# Substitutions in a nanobody modelled against an SGNH hydrolase-type esterase

The nanobody covers a surface made of a short strand, its neighbouring loops and the face of a helix, where small hydrophobic patches lie among mostly acidic side chains. The target is an SGNH hydrolase-type esterase domain-containing protein from the PVC group.

Target sequence: MIGTNNAGSSPADDIAAGVEAIVAELRKRLPESDILLLGVFPRSEKPDATREKLQKVNARIAKLDGGKVHYLDIGKAFLQEDGTISKEIMPDFLHLSPKGYELWAEAIEPSLSKLVDEKS

Starting nanobody: QVQLAETGGGLVQPGGARTLSCAASESGARIFLMGWYRQAPGKPRELVAEIYSGGIARYGDSLKGRFTISRDNAANTVNLQMNNLAPEDTALYYCNALVFGYRTLERYWGQGTQVTVSS

Folding the sequences together gives this model.
């Protein structure tokens, strides 16, 4: 799992391949663990080329869903209806604010609770 | 499928007040977000207010202070209190919800309720 592509202009396929490699290594090392795989969060104030790249990444990594891998895309929790992100949720259109983290926690709660209940 | 039913529209005089209500019809649906949008003739639809299941509320930039949104999670209802109404508030008001679906969040709209502020 060495050599994760971190180039600022990496193609969607390179980003997705990195995620796939991480998931594969986790499955190999921890075969009894459940993995909650989140779609990559939207960034930028408005829809742009980076958003389109991340949508392609998410379309590819969503296919990892199955068995112990549980894919979930909560990106809409951070978007207004017109596809914009407010500064209240992401002040720099990249990092979540405290309010943004509250929305994140609320959005994952149903999936996380289901996985915890199934283990007990 | 979630269905959203708006009530409370109608004619109101300038300076008046009105409460819009919206109820989600599907029992047991987990709803992340409920809110209101509006569209006046010839104008784009705009956010009025929205409120998350945890109680965080957001308002359209030009509407803050006159309108208040509240939510009853047990009843899956949302209310919009509108005060000091003016002719520019005349619009079709749509209820909106973001509902937990399979592997994602799904957006639903009501049919709209008309608010008309006559001078």
């Amino acid at each position: 799992m060495i050599g994760t592509n971190n180039a600022g202009s990496s193609p969607a396929d390179d980003i997705a391949a990195g995620v796939e490699a991480i998931v594969a290594e986790l499955r190999k090392r921890l075969p009894e663990s459940d993995i909650l795989l989140l779609g990559v969060f939207p960034r930028s104030e408005k829809p742009d080329a980076t958003r389109e790249k991340l949508q392609k990444v998410n379309a590819r990594i969503a296919k990892l869903d199955g068995g112990k891998v549980h894919y979930l895309d909560i990106g809409k929790a951070f978007l207004q209806e017109d596809g914009t992100i407010s500064k209240e949720i992401m002040p720099d259109f990249l990092h979540l604010s405290p309010k943004g983290y509250e929305l994140w926690a609320e959005a994952i709660e149903p999936s996380l609770s289901k996985l915890v209940d199934e283990k007990s | 499928q979630v269905q959203l039913a708006e009530t409370g529209g109608g004619l109101v005089q300038p300076g008046g007040a009105r409460t819009l209500s919206c109820a989600a019809s599907e029992s047991g649906a987990r709803i992340f977000l409920m809110g209101w949008y509006r569209q006046a003739p010839g104008k784009p639809r705009e956010l009025v207010a929205e409120i998350y299941s945890g109680g965080i509320a957001r308002y359209g930039d030009s509407l803050k202070g006159r309108f208040t949104i509240s939510r009853d999670n047990a009843a899956n209802t949302v209310n919009l209190q509108m005060n000091n109404l003016a002719p520019e508030d005349t619009a079709l008001y749509y209820c909106n919800a973001l509902v937990f679906g399979y592997r994602t969040l799904e957006r639903y709209w009501g049919q709209g309720t008309q608010v008309t502020v006559s001078s």

All structures and binding effects described here are computed predictions, not experimental measurements. Residues are numbered sequentially along each chain, without an antibody scheme, and belong to the binder unless labelled as the target's. Each step is compared with the current lead, initially the starting nanobody.

Step 1. Gly54→Tyr/Arg103→His alters CDR2 and CDR3. The Gly54 backbone hydrogen-bonds to target Glu106, while Arg103 forms a salt bridge with target Asp65, rests on target Tyr71 and pairs its backbone with that of target Asp73. Predicted affinity falls sharply. No reliable binding pose emerges, and the effects of the two substitutions cannot be separated.

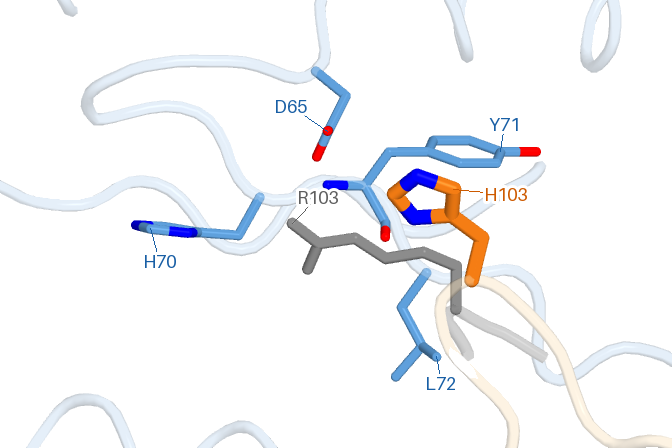
Arg103→His beside target Asp65 and Tyr71, with the old side chain in gray, the new one in orange and target residues in blue. In every panel, a dashed line is a polar contact in that particular model; some don't hold up in repeat predictions, and the text doesn't count them.

Step 2. Arg30→Gly/Ile56→Gln replaces a CDR1 residue lying against target Pro110 and a CDR2 residue lying against target Glu102. The variant scores far below the current lead and cannot be placed with confidence. Removing one side chain and making the other polar may loosen packing along the target helix.

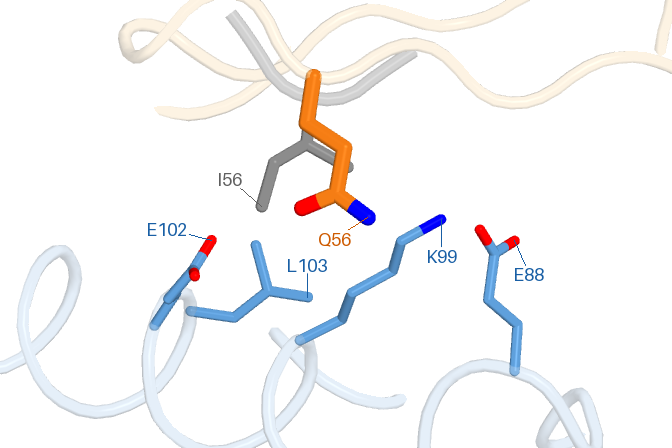
Ile56→Gln, overlaid on the earlier pose, near target Lys99, Glu102 and Leu103.

Step 3. Arg103→Leu/Thr104→Met changes the CDR3 salt-bridge partner of target Asp65 and a threonine that hydrogen-bonds to the backbone of target Asp73. The modelled interaction gets much weaker, with no dependable pose. Neither new side chain can keep those polar contacts, which may contribute.

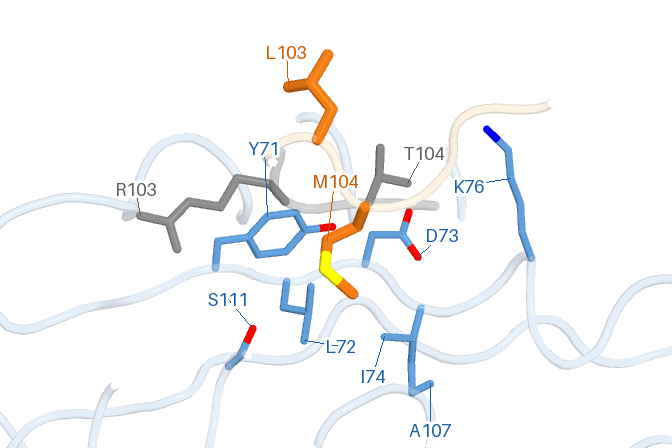
Arg103→Leu/Thr104→Met, overlaid on the earlier pose, near target Tyr71, Leu72 and Asp73.

Step 4. Phe100→Tyr/Arg103→His modifies the CDR3 ring resting on target Ala107 and Pro110, along with the arginine at target Asp65 and Tyr71. The variant outperforms the starting design in silico and becomes the current lead. Tyr100 stays against target Pro110 and adds a hydrogen bond to the backbone of target Ala107. His103 trades the salt bridge for a hydrogen bond while keeping its packing and backbone pairing. Elsewhere, Arg58 gains a salt bridge to target Glu88. The added hydroxyl plausibly helps, although neither substitution is isolated.

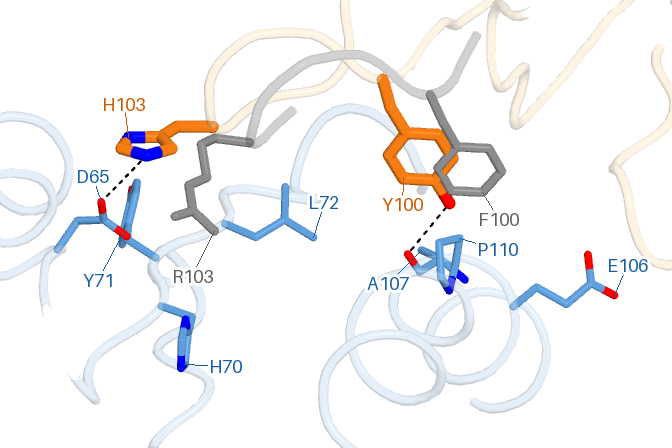
Phe100→Tyr/Arg103→His with target Asp65, Tyr71, Ala107 and Pro110.

Step 5. Phe32→Leu/Tyr52→Phe changes a CDR1 ring covering target Ala77, Glu106 and Ala107, and a CDR2 ring on target Leu103. Predicted affinity is about unchanged, and the current lead stays. Leu32 keeps only target Ala107, Phe52 still meets target Leu103, and Arg58 loses its salt bridge. The contacts do not explain why these losses cost so little.

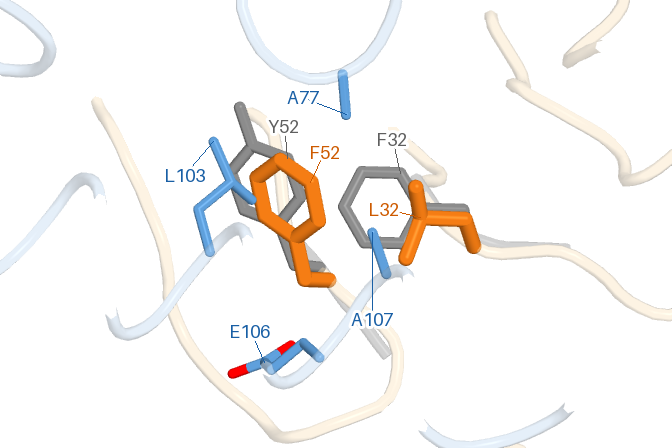
Phe32→Leu/Tyr52→Phe with target Ala77, Leu103, Glu106 and Ala107.

Step 6. Tyr52→Asn/Arg107→Asn shortens the side chain on target Leu103 and a CDR3 side chain lying against target Glu81. The variant comes out far behind in the prediction. Asn52 shifts to target Glu106, Asn107 only grazes target Lys76, and Ile56 and Leu105 each lose some packing. Asparagine is probably too short or too polar for one or both sites.

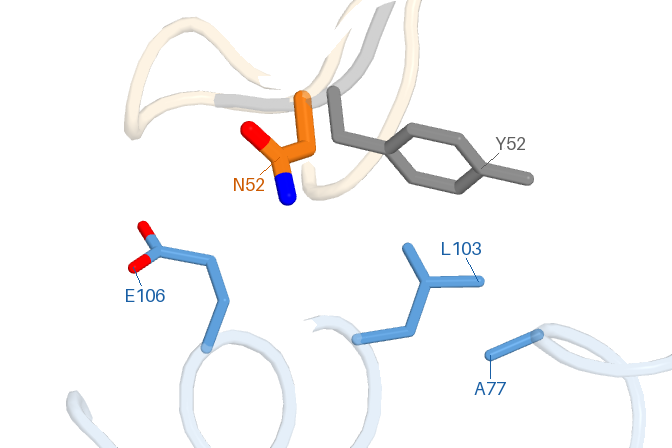
Tyr52→Asn with target Ala77, Leu103 and Glu106.

Step 7. Phe32→Val/Leu98→Glu replaces the ring over target Ala77, Glu106 and Ala107, and a CDR3 leucine against target Lys76. Predicted affinity falls steeply, and the pose becomes uncertain. Although glutamate could in principle pair with the lysine, burying its charge may be costly, and valine may leave a gap at position 32.

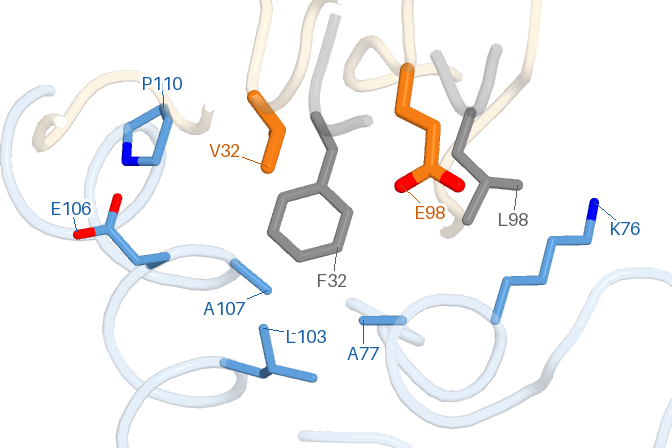
Phe32→Val/Leu98→Glu with target Lys76, Ala77, Glu106 and Ala107.

Step 8. Thr104→Ser removes a methyl group from a residue that now only brushes target Leu72, Asp73 and Lys76. The variant scores above the current lead and replaces it. Ser104 itself makes little contact, but Tyr100 now reaches target Leu72, and Leu105 gains a backbone hydrogen bond with target Asp73. The smaller, unbranched residue appears to let CDR3 settle against the target strand.

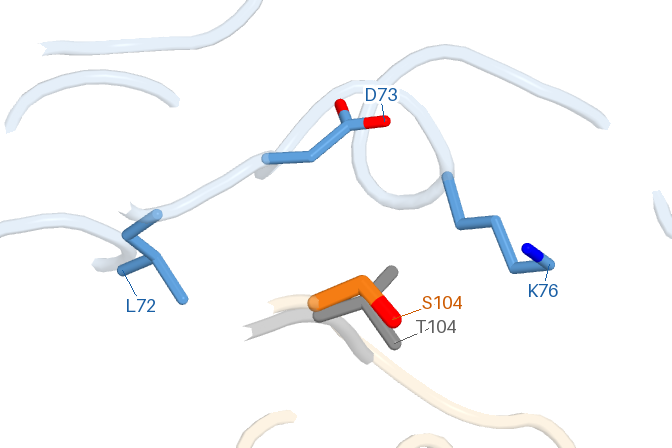
Thr104→Ser with target Leu72, Asp73 and Lys76.

Step 9. Gly54→Tyr/Arg58→Lys alters two CDR2 residues: the glycine bonded to target Glu106, and an arginine that forms a salt bridge with target Glu88 and leans on target Lys99. The variant underperforms heavily in silico and has no trustworthy pose. Added bulk at position 54 or lysine's more limited hydrogen bonding could be responsible.

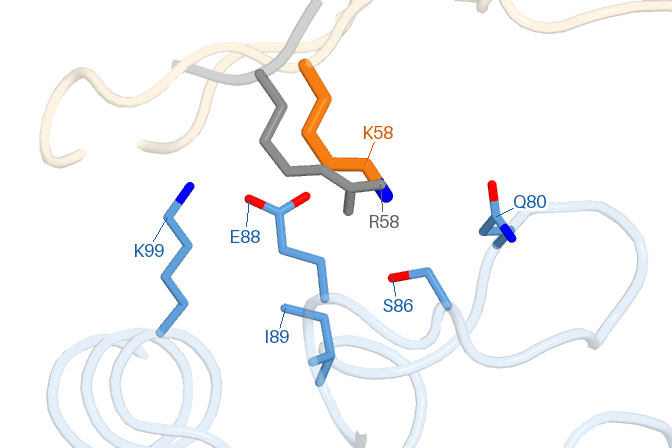
Arg58→Lys with target Gln80, Glu88 and Lys99.

Step 10. Gly54→Tyr is now made alone, at the residue whose backbone bonds to target Glu106. The modelled interaction gets weaker. Tyr54 lies against that glutamate without the hydrogen bond. Arg58 gains a bond to target Gln80, but Tyr100 leaves target Leu72 and Arg107 loses its bond to the backbone of target Leu79. These distant changes suggest that the ring shifts how the nanobody sits.

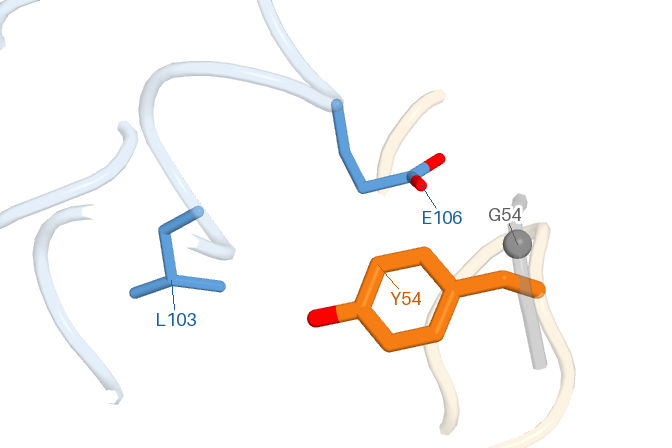
Gly54→Tyr with target Leu103 and Glu106.

Step 11. Tyr52→Phe/Leu98→Ala trims the residues contacting target Leu103 and Lys76, respectively. The variant scores far below the current lead, without a well-defined pose. Because Phe52 is tolerated in step 5, loss of the leucine's hydrophobic bulk is the likelier cause.

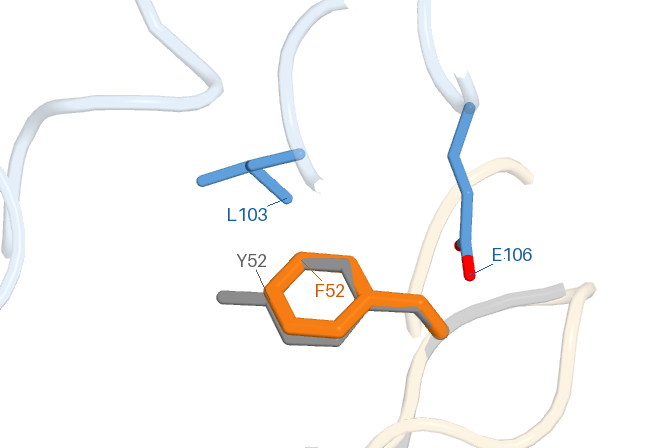
Tyr52→Phe with target Leu103 and Glu106.

Step 12. Ser104→Gly/Leu105→Pro changes the CDR3 segment beside the target strand. Ser104 lightly touches target Leu72 and Asp73, while Leu105 pairs with the backbone of target Asp73 and nestles against target Ile74, Lys76 and Ala77. Predicted affinity falls sharply, and no reliable complex forms in the model. Proline lacks the amide hydrogen used in strand pairing, and glycine may further loosen the loop.

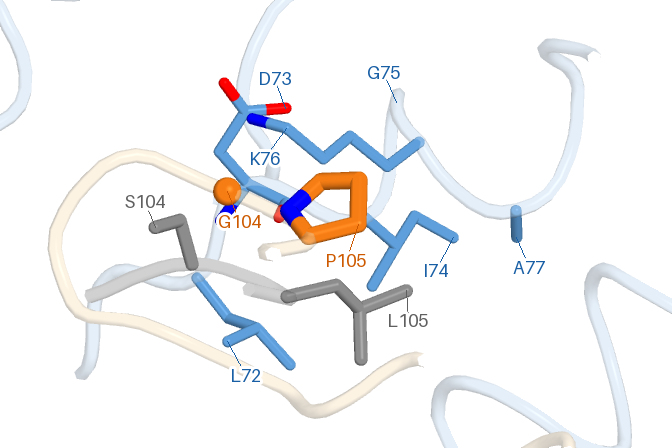
Ser104→Gly/Leu105→Pro, overlaid on the earlier pose, along target Leu72 to Ala77.

Step 13. Tyr102→Ser/Leu105→Asp replaces a CDR3 tyrosine that skims target Asp65 and Tyr71, and the leucine on target Ile74, Lys76 and Ala77. The variant comes out far behind in the prediction, with its placement unresolved. A carboxylate probably suits the leucine's largely nonpolar site poorly, though losing the tyrosine may also matter.

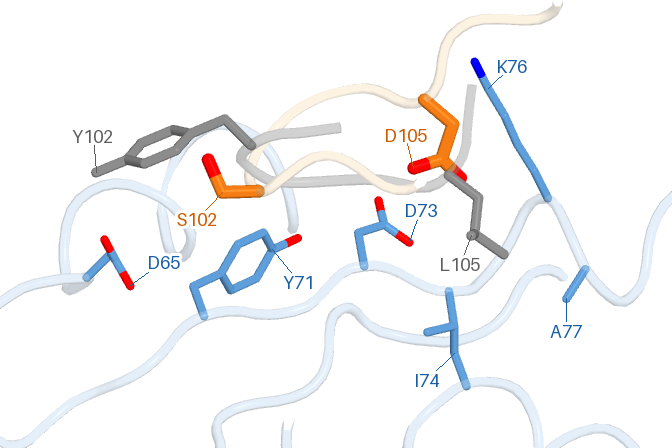
Tyr102→Ser/Leu105→Asp with target Asp65, Tyr71, Ile74 and Ala77.

Step 14. His103→Tyr/Arg107→Tyr introduces two phenol rings. His103 hydrogen-bonds to target Asp65 and rests on target Tyr71; Arg107 bonds to the backbone of target Leu79 and lies against target Glu81. Predicted affinity rises, and the variant becomes the current lead. Both of those hydrogen bonds disappear, but Tyr103 keeps the packing and backbone pairing, Tyr107 spans target Lys76 and Glu81, and Arg58 bonds to target Gln80. Broader aromatic packing may outweigh the lost bonds, although each tyrosine's share is unknown.

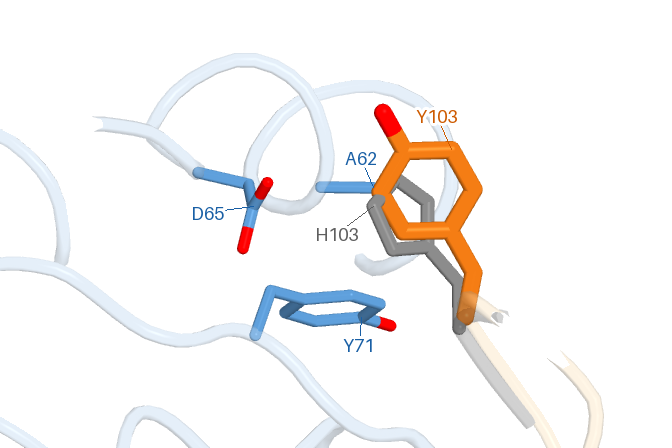
His103→Tyr with target Ala62, Asp65 and Tyr71.

Step 15. Leu105→Asn puts a polar side chain of similar size at the position that covers target Ile74 and Ala77 and pairs with target Asp73. The modelled interaction gets much weaker, and no convincing pose remains. This single substitution points to a need for hydrophobic packing here, consistent with steps 12 and 13.

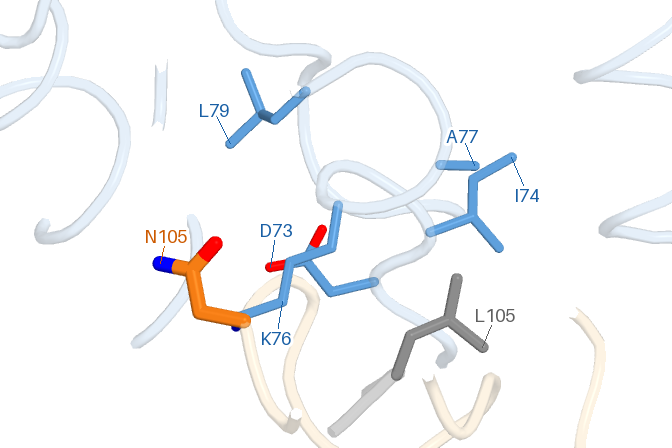
Leu105→Asn, overlaid on the earlier pose, near target Asp73, Ile74 and Ala77.

Step 16. Ser104→Gly removes a side chain in marginal contact with target Leu72 and Asp73. The variant underperforms the current lead in silico. Gly104 makes similarly faint contacts, but Tyr100 loses its hold on target Leu72. Serine may offer a useful balance, being less bulky than threonine and less flexible than glycine.

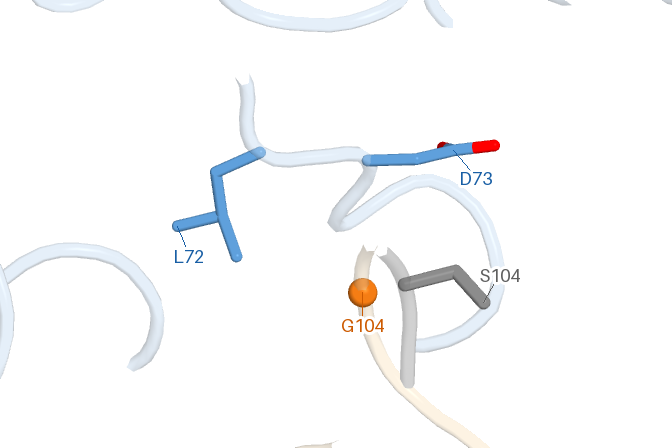
Ser104→Gly with target Leu72 and Asp73.

Step 17. Gly54→Asn/Arg58→Ser changes a glycine that now only grazes target Glu106 and the arginine bonded to target Gln80. The variant scores below the current lead. Asn54 gains packing and a backbone hydrogen bond with target Glu106, whereas Ser58 has no consistent target contact. The loss of arginine's reach or of glycine's backbone freedom may outweigh the gain.

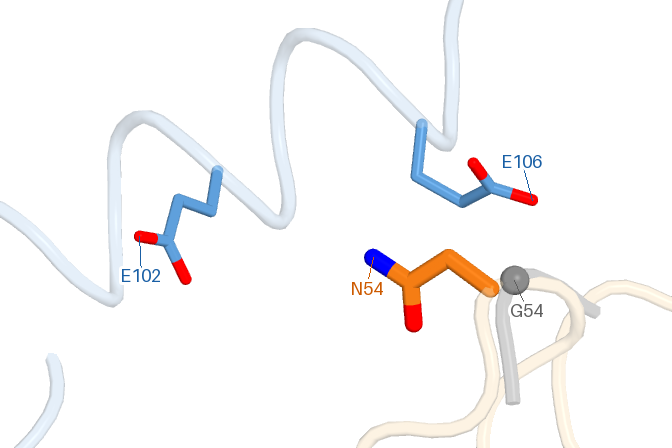
Gly54→Asn with target Glu102 and Glu106.

Step 18. Tyr52→Phe, made alone, removes the hydroxyl from the ring on target Leu103. The variant comes out about level in the prediction, so the tyrosine stays. Phe52 keeps the same packing, although Arg58 loses its bond to target Gln80. The ring seems to matter more than its hydroxyl.

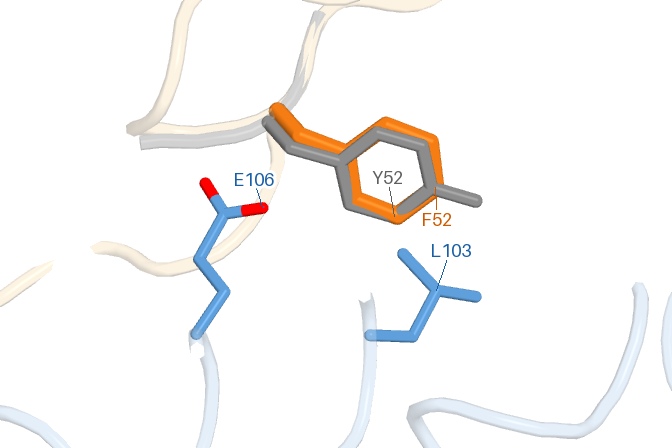
Tyr52→Phe beside target Leu103 and Glu106.

Step 19. Tyr103→Met/Leu105→Asp replaces both residues that pair with the backbone of target Asp73. The first also covers target Asp65 and Tyr71, and the second target Ile74 and Ala77. Predicted affinity falls steeply, leaving no reliable pose. Charge at the leucine's nonpolar site is a likely cause, while methionine's effect cannot be separated.

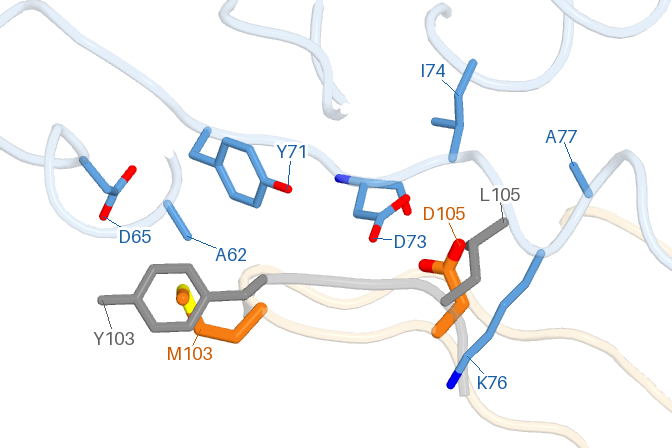
Tyr103→Met/Leu105→Asp with target Asp65, Tyr71, Asp73, Ile74 and Ala77.

The best design is the one from step 14, which carries Phe100→Tyr/Arg103→Tyr/Thr104→Ser/Arg107→Tyr relative to the start, all in CDR3. It far outperforms the starting nanobody in silico, and its interface is predicted with confidence.

Final nanobody: QVQLAETGGGLVQPGGARTLSCAASESGARIFLMGWYRQAPGKPRELVAEIYSGGIARYGDSLKGRFTISRDNAANTVNLQMNNLAPEDTALYYCNALVYGYYSLEYYWGQGTQVTVSS

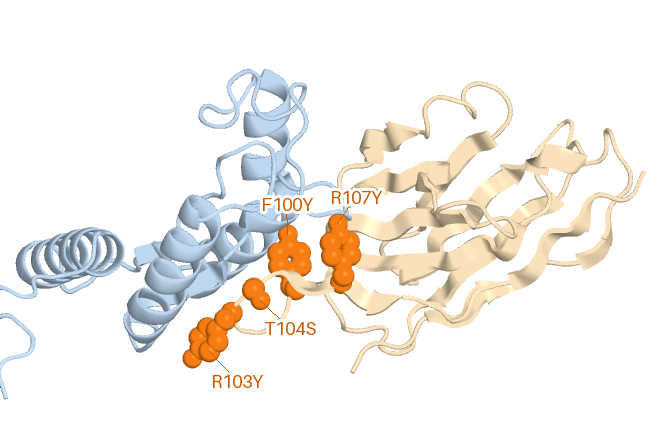
The final complex, with the target in pale blue, the binder in pale orange and the side chains that differ from the start as orange spheres.

Against this target, the predictions favor a CDR3 that pairs with the backbone of target Asp73 through positions 103 and 105. The clearest side-chain preference is for hydrophobic leucine at 105, over target Ile74 and Ala77, while serine is preferred to threonine or glycine at 104. Tyrosines, each introduced alongside another substitution, suit position 100 against target Leu72, Ala107 and Pro110, position 103 against target Asp65 and Tyr71, and position 107 between target Lys76 and Glu81.

Around this core, the favored design keeps Leu98 on target Lys76, a sizeable hydrophobic residue at 32, an aromatic ring at 52 and arginines at 30 and 58. Framework Tyr37, Arg45 and Trp109 surround target Glu81. The predictions disfavor polar residues at 105 and a bulky ring in place of Gly54. On the weaker evidence of paired substitutions, they also argue against proline at 105, a small or acidic residue at 98, and short polar side chains at 52 and 107.